Target, bacterial peptide deformylase: MALLKIARMGNPILRKIAEAVPLAEIETPAFQSFIDDLVDTMRDGDGLGLAAPQVHVSKQVVVVESIENERYPDAPSIGLLVLVNPVFKYMSKETRYGWEGCLSVDNLRGKVTRSRAVKLEALDRYGKKMLLDWEGFPAVILQHETDHLRGTLFVDRMKDMTTLCHLEEFSRYWVRKESDDEEDVV

Starting minibinder, 69 residues: MTDEEIFKVFQKAKIEFQEKYDEKLEEYSEEGEADTDELKELFEKYNKYTKENKKDYDRYMELLEEEFR

Co-folded model of the target and the binder:
Amino acid sequence: MALLKIARMGNPILRKIAEAVPLAEIETPAFQSFIDDLVDTMRDGDGLGLAAPQVHVSKQVVVVESIENERYPDAPSIGLLVLVNPVFKYMSKETRYGWEGCLSVDNLRGKVTRSRAVKLEALDRYGKKMLLDWEGFPAVILQHETDHLRGTLFVDRMKDMTTLCHLEEFSRYWVRKESDDEEDVV
Amino acid sequence: MTDEEIFKVFQKAKIEFQEKYDEKLEEYSEEGEADTDELKELFEKYNKYTKENKKDYDRYMELLEEEFR
């Protein structure tokens, strides 16, 4: 078990288009060990998600973990999920505008418009097909994390750059003035 | 190709991939569920292009790394 180094914004690995993981690779002990290390790295950083490119591995792998979400009471609780080769099937016209942060964009926060609801197909860590049908904050997590697989950071999608701020300033001036969830997305 | 030409060619290819992918996602917001094979095909076409041009693509990646050292 090892903590992986997180690539920071400016590192060209974050701008690369990730490759799909072949089924034969999924079956290897090395891939399973990498998944464990990716999860440990996400948890160590207090992230709700982490994508393989963020740890210098340009593969289509995302891990997400959201056990309880009080700000989206209609959304399902999720535990740890591993998504291999994820692809969206549906993205809603309805959007939401919320705060995001990223372990690769350290100590910055910004507001981003995302689809409110998504359907996403993926493989689990053992190559079994899965479908996610999520809305609200969990849907934002999926959009944020899968953007990394296409070389996109949340700052690329910001429309109002005056909302880009340091974490300390975000905590001081924004968290208590808005009713929305100020938990960061990675 | 020169280093400058290599950088421009592969930057353009990446941006074109990202734009096409985002266009397809926007179509989903207009039309409902889509055939996921279209998005998978975009990834496959891009990755095929980089593999078929592996020597120049590897140089492109070296150029990106050199700029950030």

The site spans the target's loop around Ile17, a strand from Val87 to Met91, and the helical residues Arg150 and Arg157. The binder approaches it with three helices, and all mutations are in the binder. Nothing here was tested at the bench: structures and binding effects alike are computed.

Q: Leu64, in helix 3, rests against target Pro12. What does Leu64Met do?

A: It is predicted to be tolerated, and the starting sequence remains the working design. Methionine keeps the Pro12 contact, so either hydrophobic chain seems to serve.

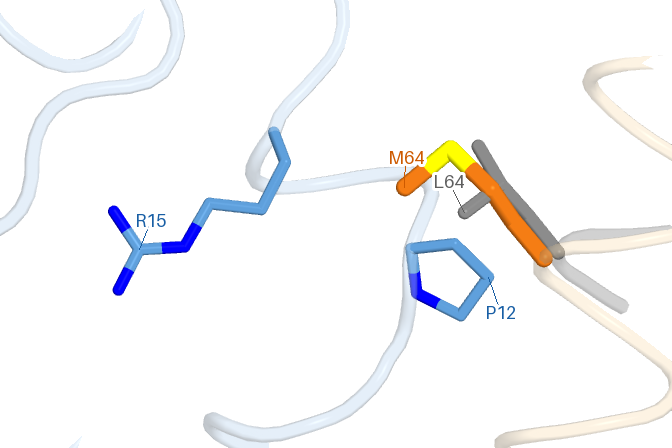
Leu64Met near target Pro12 and Arg15, with the old side chain gray, the new one orange and target residues blue. Here and below, any dashes link polar atoms that lie close in one sampled model; the text follows the consensus of the predictions, so the two can differ.

Q: Phe17, in helix 1, lies against target Ile17 and Arg150, while loop residue Glu33 forms salt bridges with target Lys89 and Lys119. How does Phe17Tyr/Glu33Arg fare?

A: The pair is a poorer predicted binder and is dropped. Tyr17 keeps its partners, but Arg33 loses the salt bridges and only skims target residues 89 to 91. A positive charge beside lysines is the likelier culprit, though neither mutation is tried alone.

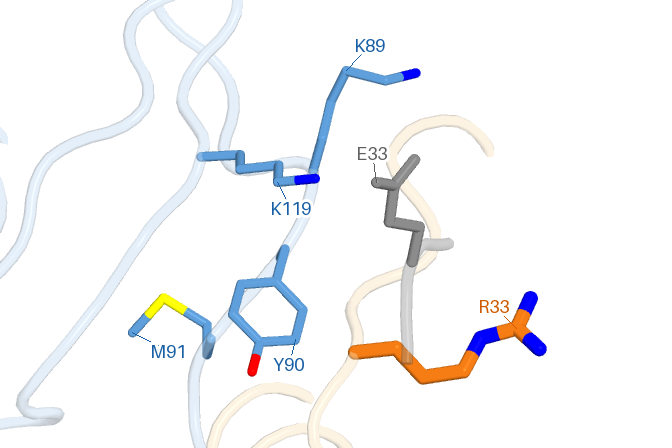
Glu33Arg with target Lys89, Tyr90, Met91 and Lys119.

Q: Asn47, in helix 2, touches target Glu19. What follows from Asn47His?

A: The modelled interface improves, and this becomes the working design. His47 keeps Glu19, reaches target Ile17 and hydrogen-bonds to the backbone of Ala18. Its ring probably suits this loop by offering both a packing surface and polar nitrogens.

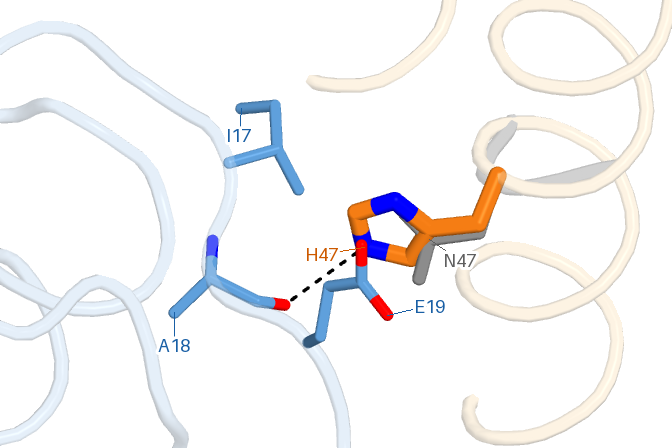
Asn47His with target Ile17, Ala18 and Glu19.

Q: Tyr49, in helix 2, has no lasting contact with the target. Does Tyr49Phe matter?

A: The prediction hardly moves, and Tyr49 stays. Phenylalanine is also out of contact, so the hydroxyl appears to offer the interface little.

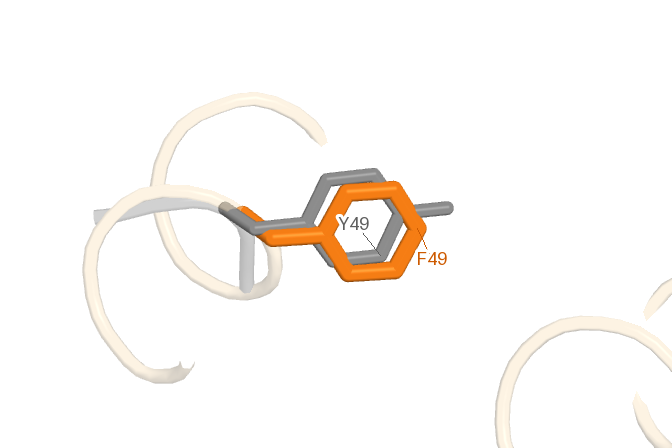
Tyr49Phe, with no target residue close enough to draw.

Q: Asp22, in helix 1, makes a salt bridge with target Arg157, and Phe68, near the binder's end, leans on target Gly10 and Pro12. What about Asp22Asn/Phe68His?

A: The round is level in the prediction and is not kept. Asn22 just grazes Arg157 and His68 just grazes Gly10, while His47 gains a hydrogen bond to the backbone of target Ile17. The old contacts seem dispensable, unless that gain offsets their loss.

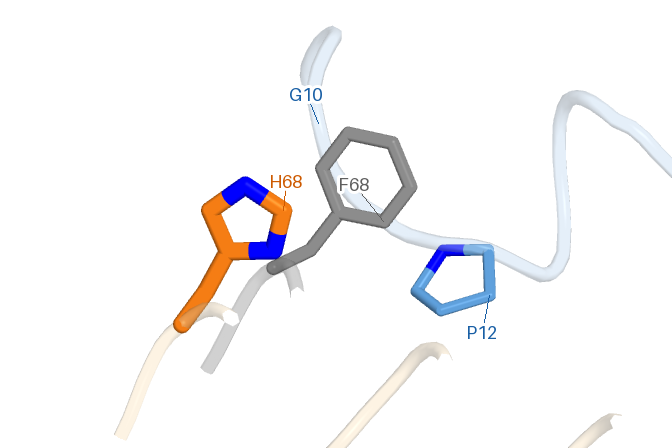
Phe68His with target Gly10 and Pro12.

Q: Leu25, in helix 1, sits against target Phe88 and Met91, and Tyr46, in helix 2, against target Ile17. What is expected of Leu25Phe/Tyr46Leu?

A: It is expected to reduce affinity sharply and is discarded. The binder can no longer be placed reliably, so there are no new contacts to read. Phenylalanine may crowd the target strand, or leucine may cover Ile17 poorly; the round cannot separate these.

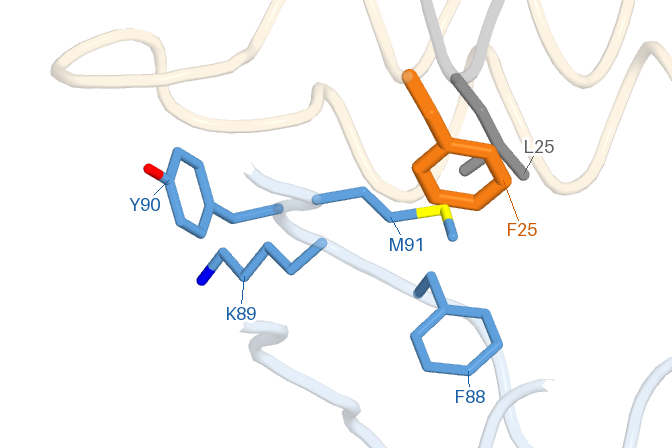
Leu25Phe with target Phe88, Lys89, Tyr90 and Met91.

Q: In the working design, Lys51 of helix 2 forms a salt bridge with target Glu19. How does Lys51Tyr compare?

A: Predicted binding is about the same, and Lys51 remains. Tyrosine finds no steady partner, suggesting that the salt bridge adds little, as is common for charge pairs exposed to water.

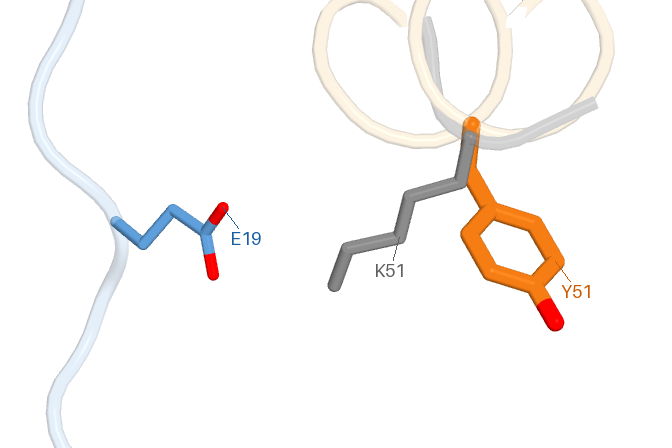
Lys51Tyr with target Glu19.

Q: Tyr57, in helix 3, only brushes target Lys16. What happens with Tyr57Ala?

A: It comes out behind in the prediction and is set aside. Ala57 is out of contact, and binder Tyr28 slips off target Lys89, though that also happened in the previous, neutral round. The contacts explain little; the ring may help hold the binder's helices together.

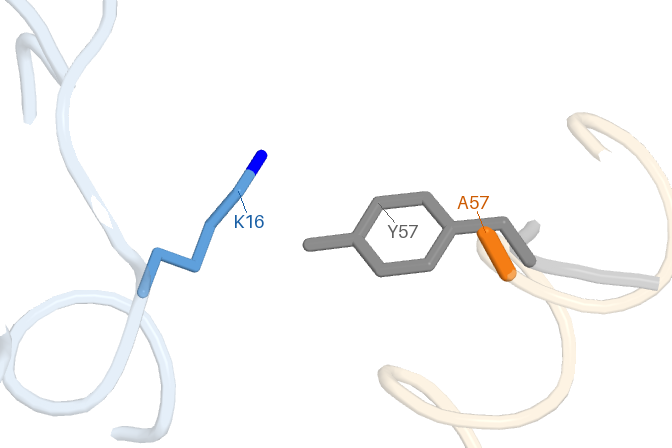
Tyr57Ala with target Lys16.

Q: Tyr21, in helix 1, lies against target Arg150. What does Tyr21Asp bring?

A: It is predicted to be severely damaging, so Tyr21 stays. Asp21 keeps the contact and even forms a salt bridge with Arg150, but binder Phe17 loses touch with that arginine, and binder Lys40 loses a salt bridge to target Glu121. A broad ring, which can lie along an arginine's flat end and carbon chain, is apparently worth more here than an opposite charge.

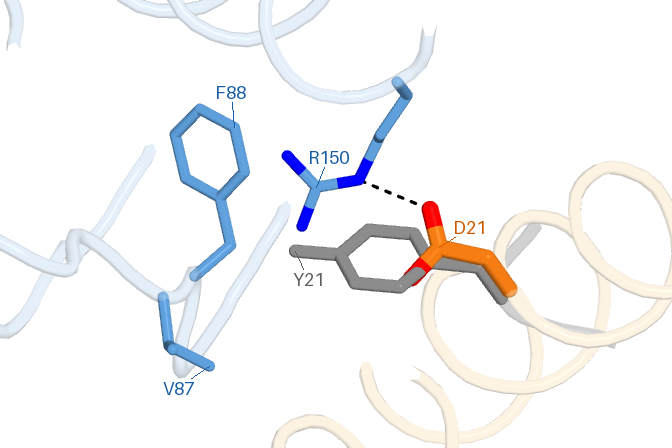
Tyr21Asp with target Val87, Phe88 and Arg150.

Q: Glu33 pairs with target Lys89 and Lys119, and Phe43, in helix 2, contacts target Ile17, Gln60 and Arg150. Where does Glu33Arg/Phe43Met land?

A: The modelled interface deteriorates, and neither mutation is kept. Arg33 again gives up the salt bridges, while Met43 holds Ile17 and Arg150 but misses Gln60. Both rounds containing Arg33 fall behind, which points to the charge reversal, although losing the ring could contribute.

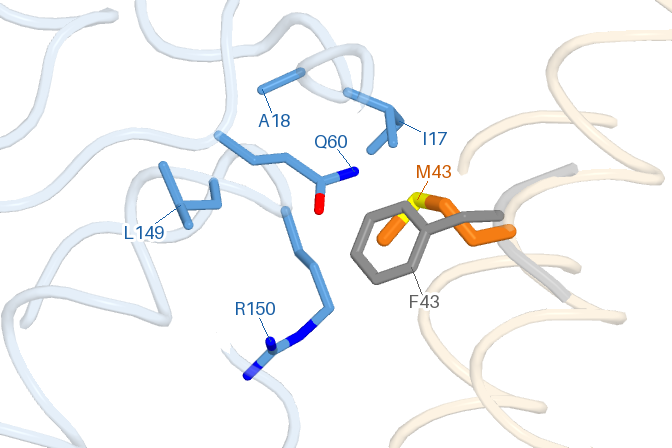
Phe43Met with target Ile17, Ala18, Gln60, Leu149 and Arg150.

Q: In helix 1, Lys14 touches target Ile17 and hydrogen-bonds to the backbone of Arg15, while Ser29 touches target Lys93. What is the effect of Lys14Gly/Ser29Tyr?

A: This is a much poorer predicted binder and goes no further. Gly14 loses its contacts. Tyr29 spreads over target Met91, Ser92 and Lys93 and hydrogen-bonds to Ser115, yet binder Leu25 parts from target Phe88. Glycine may weaken the helix, or tyrosine may lever it away from the strand.

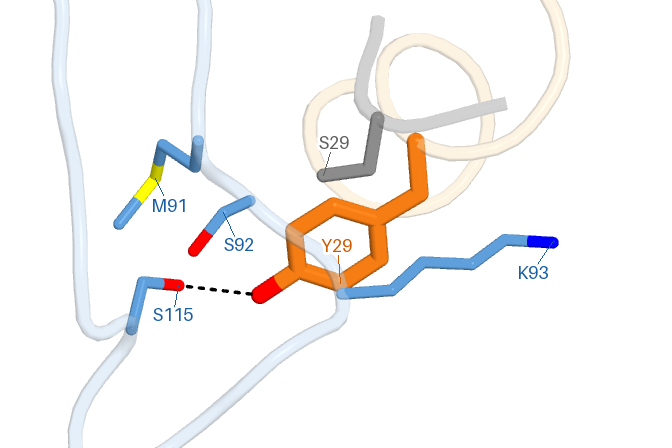
Ser29Tyr with target Met91, Ser92, Lys93 and Ser115.

Q: Asp22 pairs with target Arg157, and Leu25 meets target Phe88 and Met91. How is Asp22Tyr/Leu25Trp received?

A: It falls far behind in the prediction and is rejected. No dependable binding arrangement emerges. Both rounds placing an aromatic ring at position 25 end this way, suggesting limited room, but each includes another mutation that could be responsible.

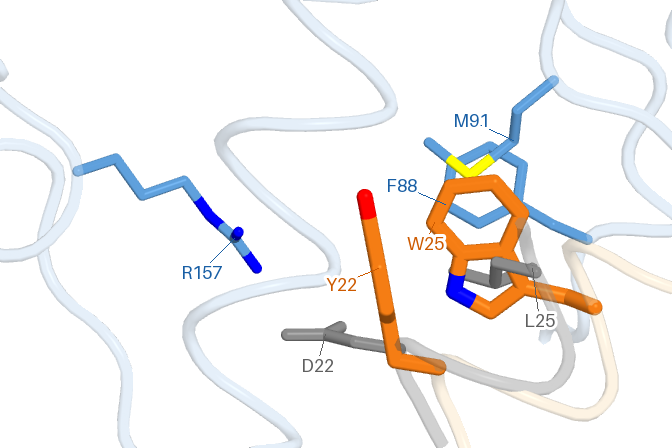
Asp22Tyr/Leu25Trp with target Phe88, Met91 and Arg157.

Q: Tyr21 covers target Arg150 from within helix 1. What would Tyr21Pro do?

A: A steep loss of affinity is expected, and the working design stands. The binder's placement becomes uncertain. Proline, like aspartate, removes the ring, and it probably also distorts the helix because it lacks a backbone amide hydrogen.

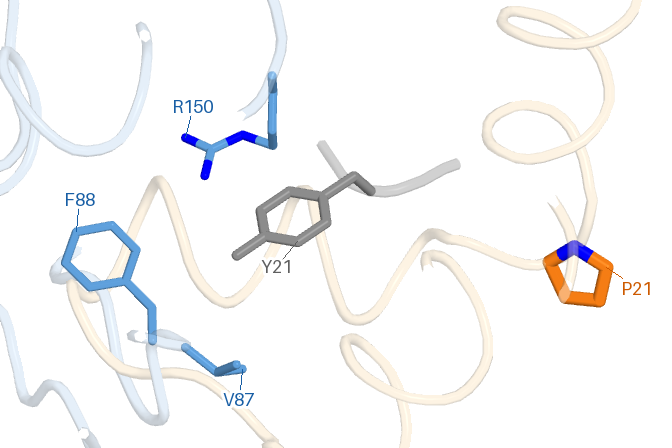
Tyr21Pro, laid onto the earlier design's pose, with target Val87, Phe88 and Arg150.

Q: Loop residue Ala34 makes a backbone-to-backbone hydrogen bond with target Lys89, and Phe43 touches target Ile17, Gln60 and Arg150. What comes of Ala34Gly/Phe43Tyr?

A: The pair is predicted to be advantageous and joins His47 in the working design. Both positions keep their contacts. Elsewhere, binder Ser29 hydrogen-bonds to the backbone of target Lys93, and binder Glu33 and Leu39 settle against target Lys89 and Phe88, respectively. Glycine may let the loop fit the strand more closely, and tyrosine's hydroxyl may suit its partly polar surroundings, but the credit cannot be divided.

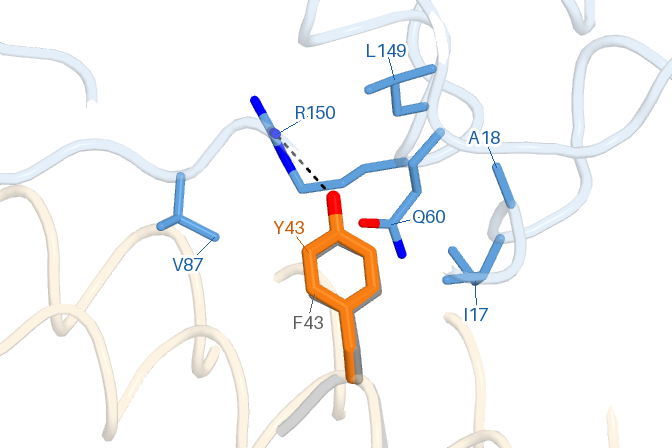
Phe43Tyr with target Ile17, Ala18, Gln60, Val87, Leu149 and Arg150.

Q: Asp22 still forms its salt bridge with target Arg157. What about Asp22Leu alone?

A: The modelled interface deteriorates greatly, so Asp22 is retained. Leucine scarcely reaches Arg157. Since asparagine also lost the salt bridge in a tolerated pair, the problem may be a bulkier, greasy side chain in a spot that suits a small polar one.

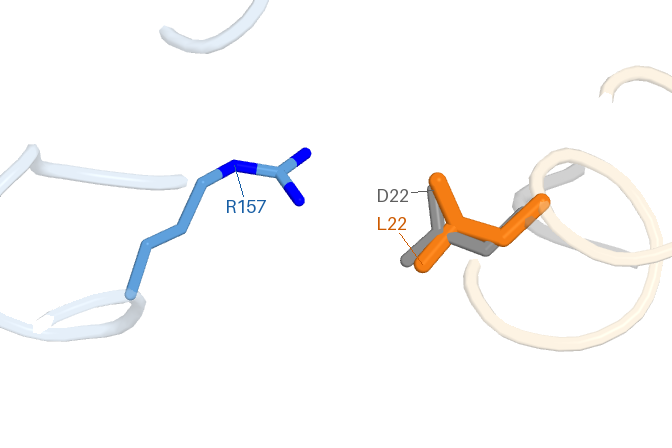
Asp22Leu with target Arg157.

Q: Glu65, in helix 3, grazes target Pro12, and Phe68 now has no persistent contact. How does Glu65Lys/Phe68Leu do?

A: It is predicted to be tolerated, without displacing the working design. Lys65 rests on Pro12, and Leu68 lightly touches target Gly10. This end of the binder seems to have little influence.

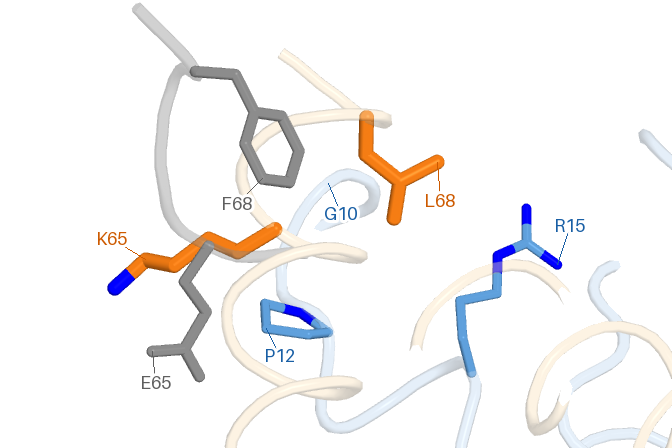
Glu65Lys/Phe68Leu with target Gly10, Pro12 and Arg15, the old binder laid onto the new pose.

Q: Gln18, in helix 1, hydrogen-bonds to the backbone of target Arg150. What does Gln18Leu change?

A: Expected affinity is essentially unchanged, and Gln18 stays. Leucine lies against Arg150, perhaps making up for the hydrogen bond. Binder Asp22 also loses its salt bridge to target Arg157, another sign that this charge pair is optional.

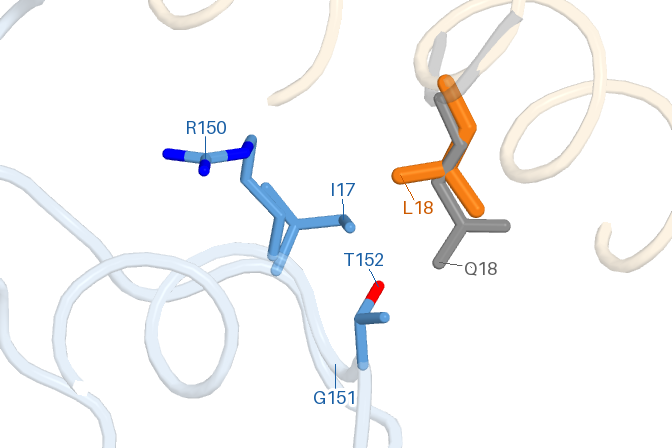
Gln18Leu with target Ile17, Arg150, Gly151 and Thr152.

The best design overall carries Ala34Gly/Phe43Tyr/Asn47His. It is a far better predicted binder than the start, and its interface is modelled with confidence.

Final sequence: MTDEEIFKVFQKAKIEFQEKYDEKLEEYSEEGEGDTDELKELYEKYHKYTKENKKDYDRYMELLEEEFR

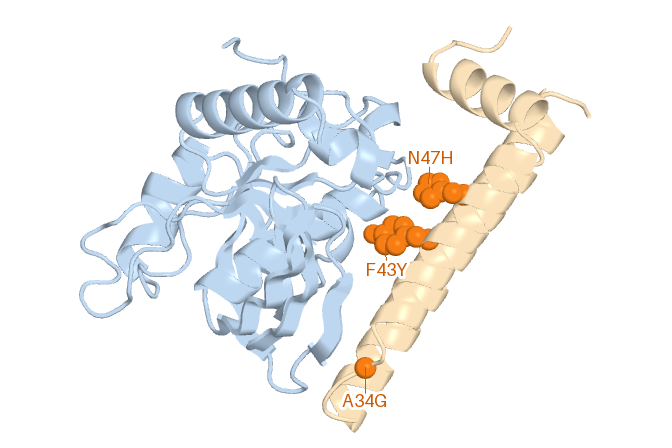
The final complex, with the target pale blue, the binder pale orange and side chains that differ from the start as orange spheres.

The predictions favor aromatic cover for target Ile17 and Arg150, supplied by binder Phe17, Tyr21, Tyr43 and Tyr46. The evidence is clearest for Tyr21, where even a salt bridge does not replace the ring. Beside the target's Ile17 to Glu19 loop, they favor histidine at binder position 47, which combines packing with a backbone hydrogen bond.

Along the target strand, the favored design places Leu25 against Phe88 and Met91, small Ser29 and Gly34 where they can hydrogen-bond to the backbone, and acidic Glu33 near Lys89 and Lys119. These preferences, like keeping Lys14, rest on paired mutations and are less certain. Facing target Arg157, binder position 22 appears to need a small polar side chain more than a charge. Binder positions 18, 49, 51, 64, 65 and 68 accept the substitutions tried.

The predictions argue against aspartate or proline at binder position 21, leucine at 22 and alanine at 57. More tentatively, they disfavor large rings at 22, 25 or 29, glycine at 14, and a positive charge at 33.